The target is the C2 PI3K-type domain of mouse phosphatidylinositol 3-kinase C2 domain-containing subunit gamma.

Target sequence: LQSHLSFTVCSLHNVPETWAHSYKAFSFSCWLTYAGKKLCQVKSCRPLPVTKSFSLLVNWNEIINFPLEIKSLPRESMLVIKLFGIDSATHSTNLLAWTCLPLFPRQESVLGSRLFSVTLQSEPPIEMIAPGVWDGSQPSPLTLQIDFP

Starting minibinder sequence: SDERIVYTEEEKRDAIEQFRSLRRLLRKLRRRGSDSRFDRAEIRYLKNFLRKYRRFFRRNGIEIPARELREDD

Modelled complex:
């Protein structure tokens, strides 16, 4: 088990073709919340363009390190990840999608490696106050891969 | 003519790396042994995505070890 919270934001899958035309690059930011408050400074990635295979992907493979020991984190902590696109024409940064996940599903162990859907949103999500609302019931075409050591 | 897409060597390497990353994820998910509907859907999605990569490699002559081309149980 790792002592400090660290994970890799690997890739974004099923990027819509329309996004590939509208945005020259994609980035994310992420942070931890508890009771509606941020627990540490927001972490961000370098922006990257889509890459092509049989579908469109963004392959960040960005290691995210929080200066927080896992044992010290409240079990109701939430992981928030926001996805941004950099407009090809205006160069502005637009929020495209987000997710808010329990950091400790079932309150026993930290969130493990997985794929999960992200919600299309024009505005930031309302912070989750009630723990355990993540259930994974909503697969979507836009999917984020994360990896834990 | 329209049937052929030429991929750069970097794109091929990136595809192989992503394929291997997803294979590792599938193994991790199976070890966790969860029986939830979400976990089953995640595994199905991942198996389907890996199948698409294998097809992509075969169609484009991208060599990977035969062991990795075989579908997992």

Every structure and binding outcome here comes from computation rather than experiment.

Q: In the binder's second helix, F38 rests on target W134, while Y45 hydrogen-bonds to target N14 and touches L115. Is the F38R/Y45T variant a weaker or stronger partner?

A: Stronger, by prediction, and it becomes the parent sequence. Both new residues only graze the target, but binder F49 gains target L115 and T143, and binder Y53 gains target S53. The helix may seat better, though neither edit can be credited alone.

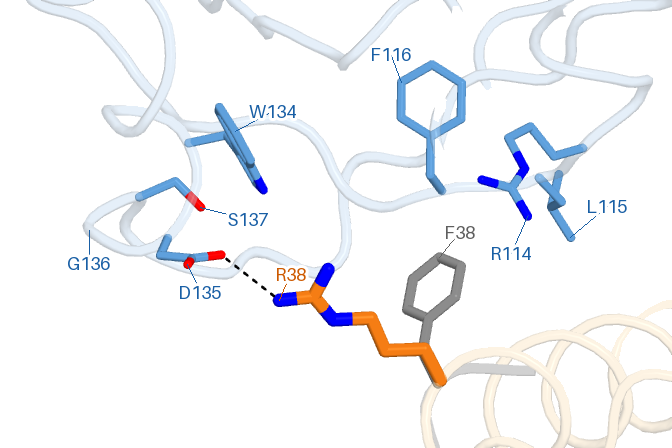
F38R near target R114, L115 and W134, with the old side chain gray, the new one orange and target residues blue. Here and below, any dashes link polar atoms that lie close in one sampled model; some don't hold up in repeat predictions, and the text doesn't count them.

Q: Binder L46 lies against target L115. Is it true that L46A would impair recognition?

A: Not true; predicted recognition improves slightly, and the edit is kept. Alanine hardly reaches target L115, but binder T45 now meets it, perhaps because there is less bulk alongside.

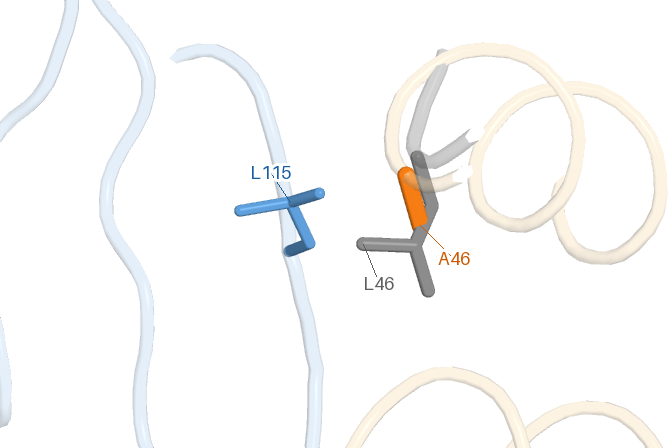
L46A beside target L115.

Q: Binder E42 forms a salt bridge with target R114 and hydrogen-bonds to the L115 backbone. Does E42N make the binder stick better?

A: No, predicted binding worsens, so the parent sequence stays. Asparagine keeps the backbone bond but loses target R114, and binder F49 leaves target L115. Either loss might matter in this setting.

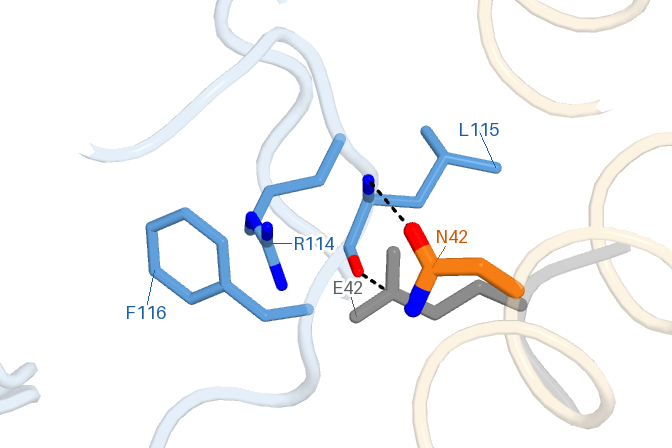
E42N near target R114, L115 and F116.

Q: In the binder's first helix, Q18 hydrogen-bonds to target S11, H13 and Q145, while binder E42 still pairs with target R114. If we introduce Q18A/E42N, should we expect improvement?

A: Yes, improvement is expected, and both edits carry forward. A18 retains contact with target L57, binder E11 reaches target T51, and binder D14 bonds to target T51 and N59. Since E42N alone hurts, Q18A appears responsible, possibly by letting the helix settle closer.

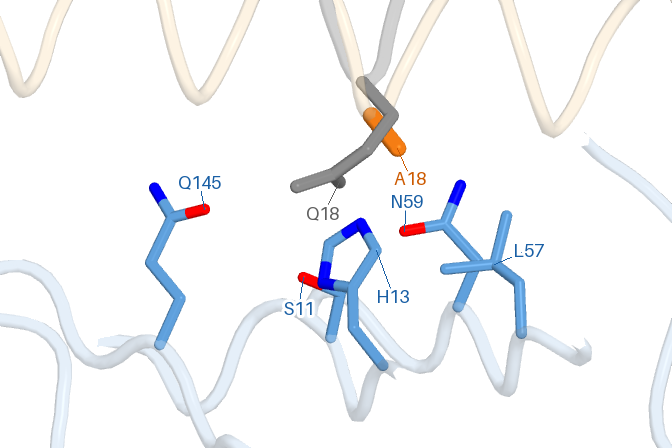
Q18A among target S11, H13, L57 and Q145.

Q: Binder F56 sits against the target's S53 and F54 loop. Is the F56Y variant a weaker or stronger partner?

A: Neither, in the prediction, and it is set aside. Tyrosine meets the same residues, suggesting that its hydroxyl adds little.

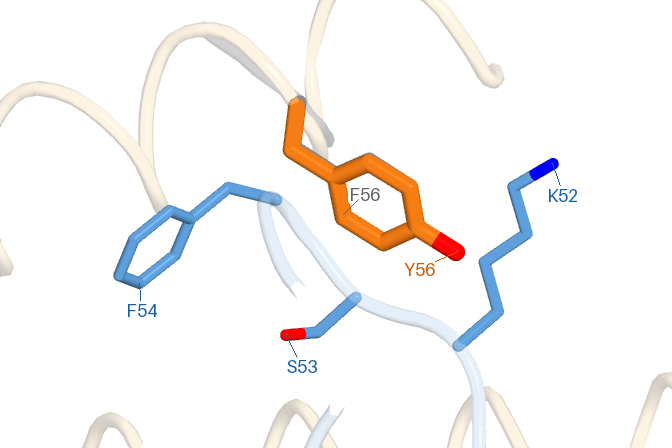
F56Y beside target K52, S53 and F54.

Q: Binder N42 touches target L115 and bonds to its backbone. N42Q would impair recognition: true?

A: Not true; modelled recognition stays steady, and N42 remains. The longer amide keeps the backbone bond and leans on target R114, apparently an even trade.

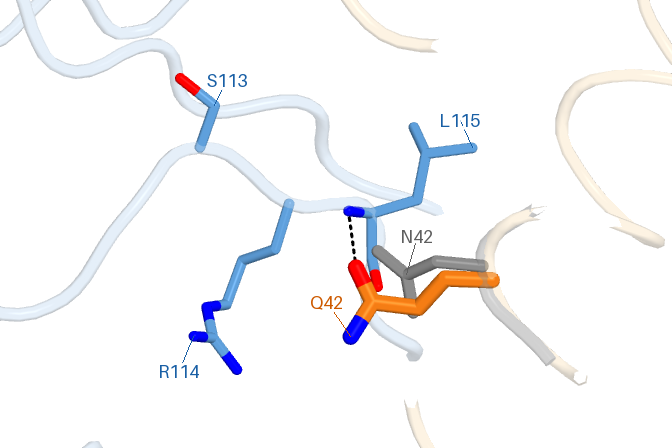
N42Q near target S113, R114 and L115.

Q: Binder S21 hydrogen-bonds to target Q145, and binder K28 to the backbone of target F148. Does S21I/K28Y help the binder stick?

A: No, predicted binding is far worse, and the pair is dropped. No reliable pose emerges, so contacts cannot explain it. Bulky replacements may disrupt the first helix's polar bonds, but either edit could be responsible.

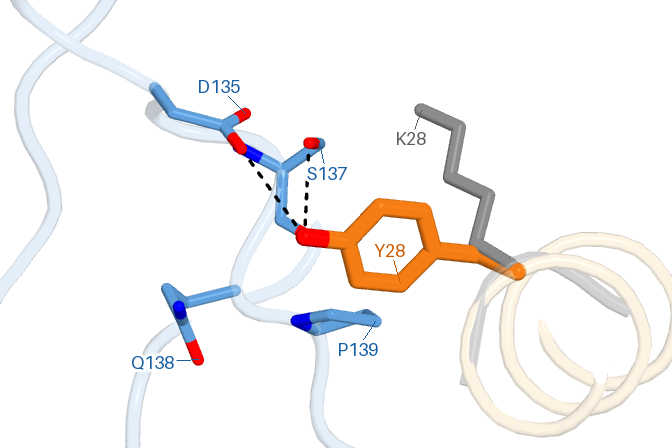
K28Y near target D135, S137, Q138 and P139, with the old binder laid onto the new pose.

Q: Binder D14 bonds to target T51 and N59, and binder K52 lies on target F54. Should we expect D14S/K52M to improve the design?

A: No, expect no meaningful change; the parent sequence stands. Serine bonds to both of aspartate's partners, and methionine still covers target F54, so neither charge seems essential.

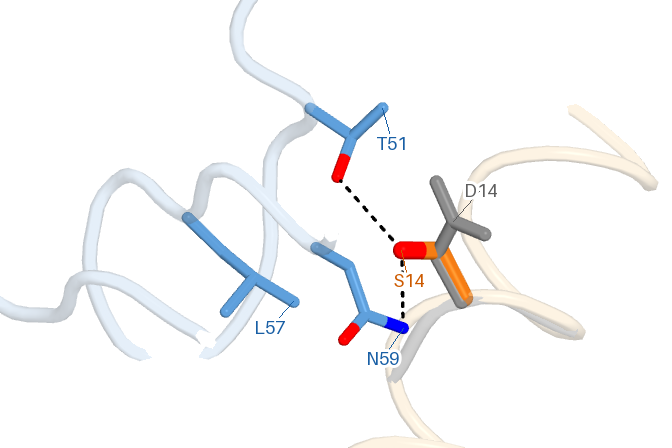
D14S near target T51, L57 and N59.

Q: Binder F49 and Y53 both press against target H13 and F54, with F49 also touching target T143 and Y53 hydrogen-bonding to H13. Is the F49I/Y53L variant a weaker or stronger partner?

A: Far weaker, by prediction, and it is discarded. The binder cannot be placed with confidence. Branched side chains may be poor substitutes for flat rings against histidine and phenylalanine, though the two edits are not tested separately.

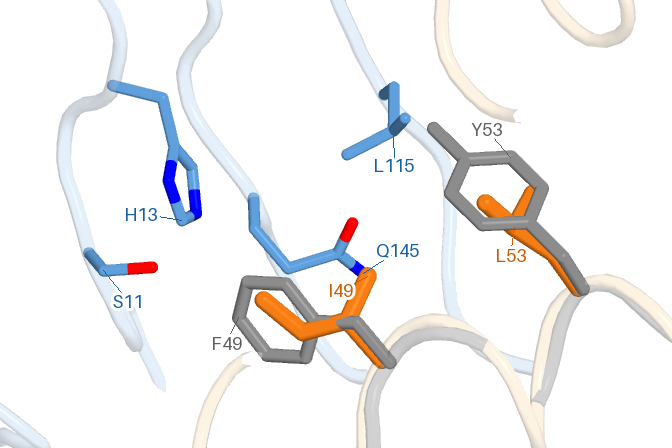
F49I/Y53L near target S11, H13, L115 and Q145, with the old binder laid onto the new pose.

Q: Binder N42 offers a hydrogen bond to the target's L115 backbone. Is it true that N42I would impair recognition?

A: True; predicted recognition falls sharply, so N42 stays. There is no trustworthy pose to inspect, but a branched, nonpolar side chain may fit poorly beside an exposed backbone.

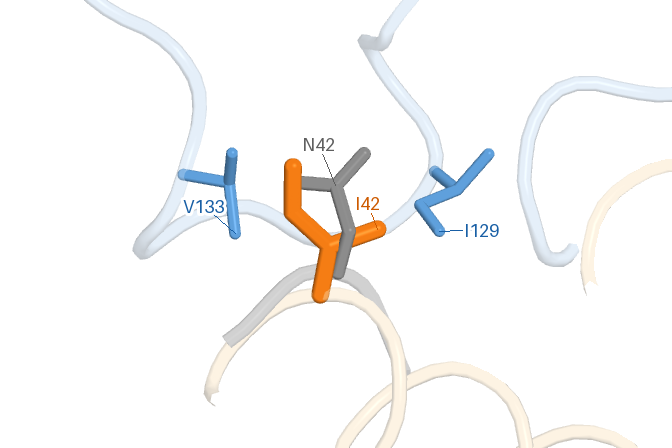
N42I near target I129 and V133, with the old binder laid onto the new pose.

Q: Binder E11 touches target T51 and K52 and bonds to the latter's backbone, while binder A15 skims target S53 and L57. Does E11W/A15Q make the binder stick better?

A: No, computed binding stays roughly level, and neither edit is kept. W11 retains the backbone bond and Q15 bonds to target S53, but binder D14 loses its bond to target T51. Gains and losses may cancel.

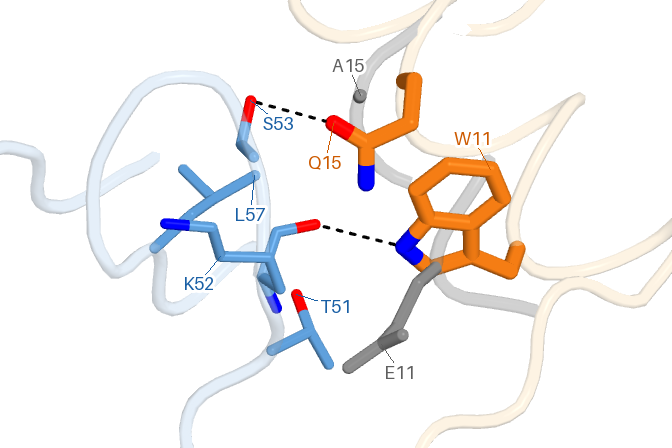
E11W/A15Q near target T51, K52, S53 and L57.

Q: Binder E11 still lies against target loop residues T51 and K52. If we introduce E11D, should the binder improve?

A: Yes, a slight improvement is expected, and E11D joins the parent sequence. Aspartate keeps the packing and backbone bond at target K52 while releasing T51. Its shorter reach may suit the loop, though no new contact explains the gain.

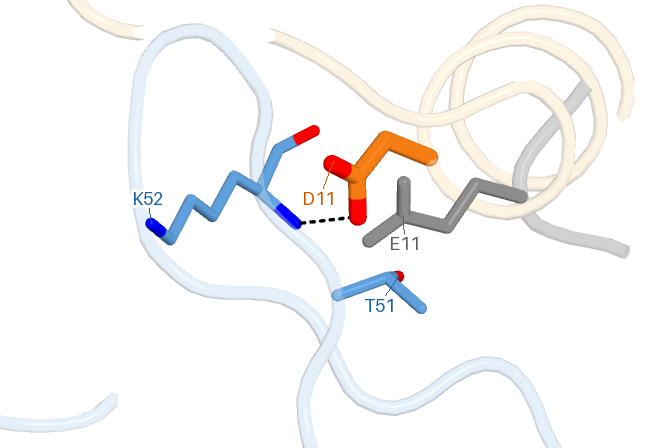
E11D beside target T51 and K52.

Q: Binder S21 bonds to target Q145 through both side chain and backbone, and binder R32 sits near the similarly charged target R114. Is the S21A/R32I variant a weaker or stronger partner?

A: Apparently neither, as modelled, so the parent sequence holds. A21 keeps only the backbone bond, and I32 rests on target R114. Relief of repulsion may offset the missing hydroxyl.

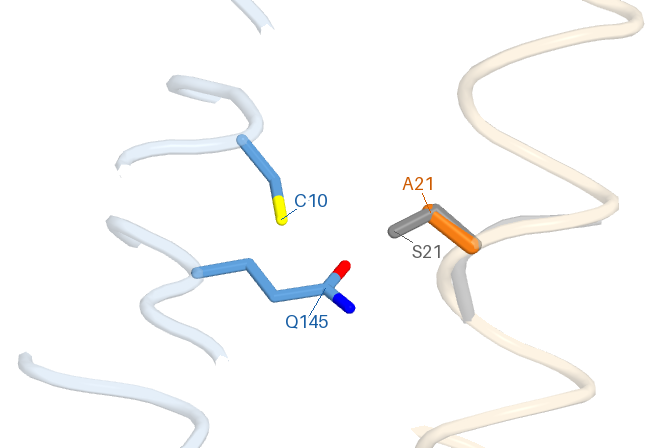
S21A near target C10 and Q145.

Q: Binder R31 and R38 make no lasting contact with the target. R31A/R38E would impair recognition: true?

A: Not true; predicted recognition holds steady, and the pair is left behind. A31 remains unengaged, while E38 forms a salt bridge with target R114. Competition from water may leave that bridge worth little.

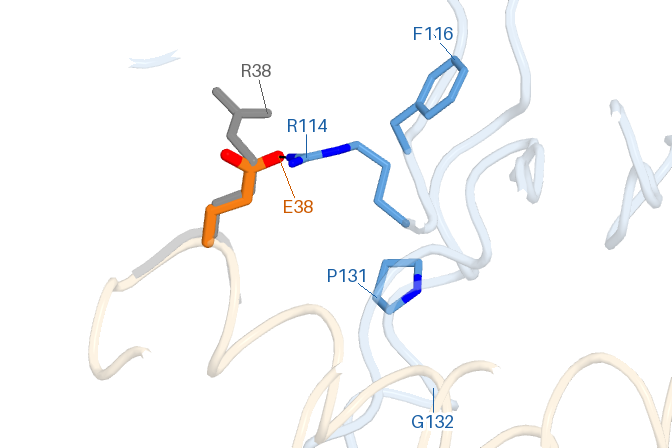
R38E near target R114, F116, P131 and G132.

Q: Binder L22 only brushes target H13 and Q145. Does L22Q improve its grip on the target?

A: No, predicted binding stays about where it was, and L22 remains. Glutamine touches target L115 and bonds to Q145, perhaps just repaying the cost of removing water from its amide.

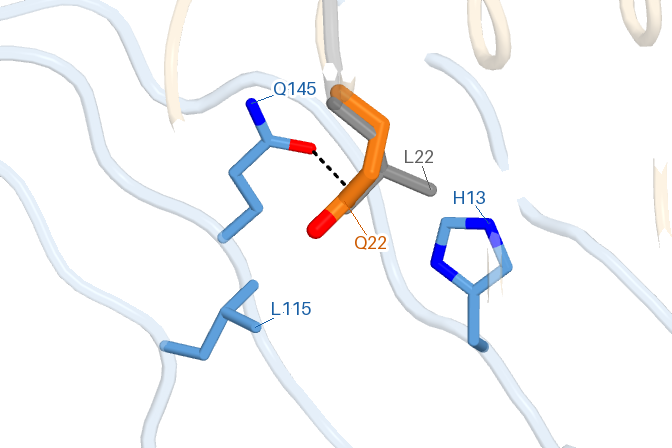
L22Q among target H13, L115 and Q145.

Q: In the current parent sequence, binder N42 has no persistent target contact. Should we expect improvement from N42E?

A: No, expect little change, so N42 is retained. Glutamate restores the salt bridge to target R114 and the L115 backbone bond, while binder D14 loses its backbone bond to target N59. Glutamate's earlier advantage seems to depend on the surrounding sequence.

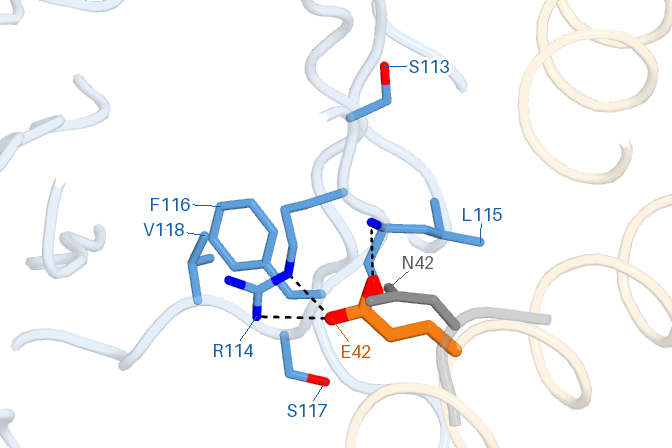
N42E near target R114, L115 and F116.

Q: Binder D14 both touches and hydrogen-bonds to target T51 and N59. Is the D14I variant a weaker or stronger partner?

A: Neither, the prediction suggests, and D14 stays. Isoleucine lies against both residues without the bonds, so packing may suffice here, although a new salt bridge from binder D35 to target R106 could also compensate.

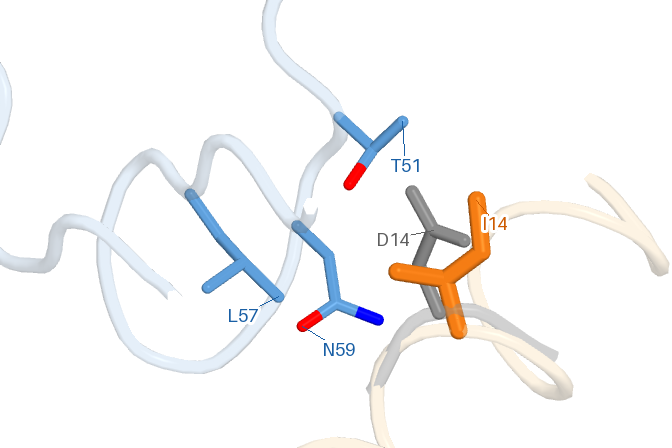
D14I near target T51, L57 and N59.

Q: Which design comes out best overall?

A: The E11D/Q18A/F38R/E42N/Y45T/L46A design, which has a confidently modelled interface and is predicted to bind far better than the start.

Its sequence: SDERIVYTEEDKRDAIEAFRSLRRLLRKLRRRGSDSRRDRANIRTAKNFLRKYRRFFRRNGIEIPARELREDD

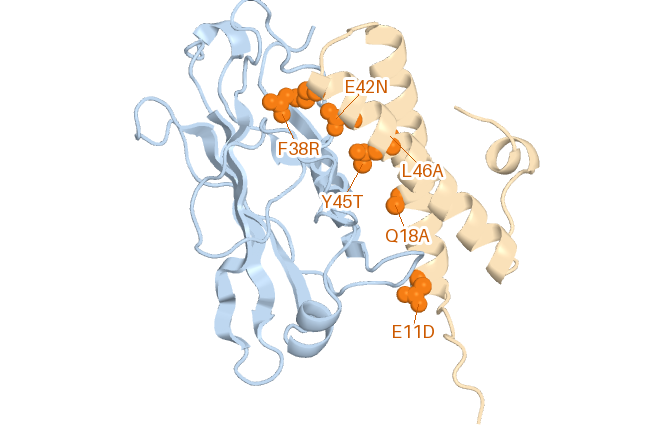
The final complex, with the target pale blue, the binder pale orange and side chains that differ from the start as orange spheres.

Q: What does this target want from a binder?

A: Along the first helix, the predictions favor compact side chains: D11 against target K52, A18 on target L57, and a small residue at 21 facing target Q145. Binder K28 pairs with target D147 and bonds to the F148 backbone. Binder position 14 accepts polar or nonpolar residues against target T51 and N59.

On the second helix, they favor aromatic rings at 49, 53 and 56 around target H13 and F54. Smaller residues at binder 45 and 46 suit the space by target L115, although Y45T is only tested alongside F38R. Binder position 42 accepts glutamate, asparagine or glutamine once A18 is present.

The predictions argue against isoleucine at 42, replacing the rings at 49 and 53 together, and the bulky S21I/K28Y pair. Simply adding a hydrogen bond or salt bridge brings no dependable predicted gain.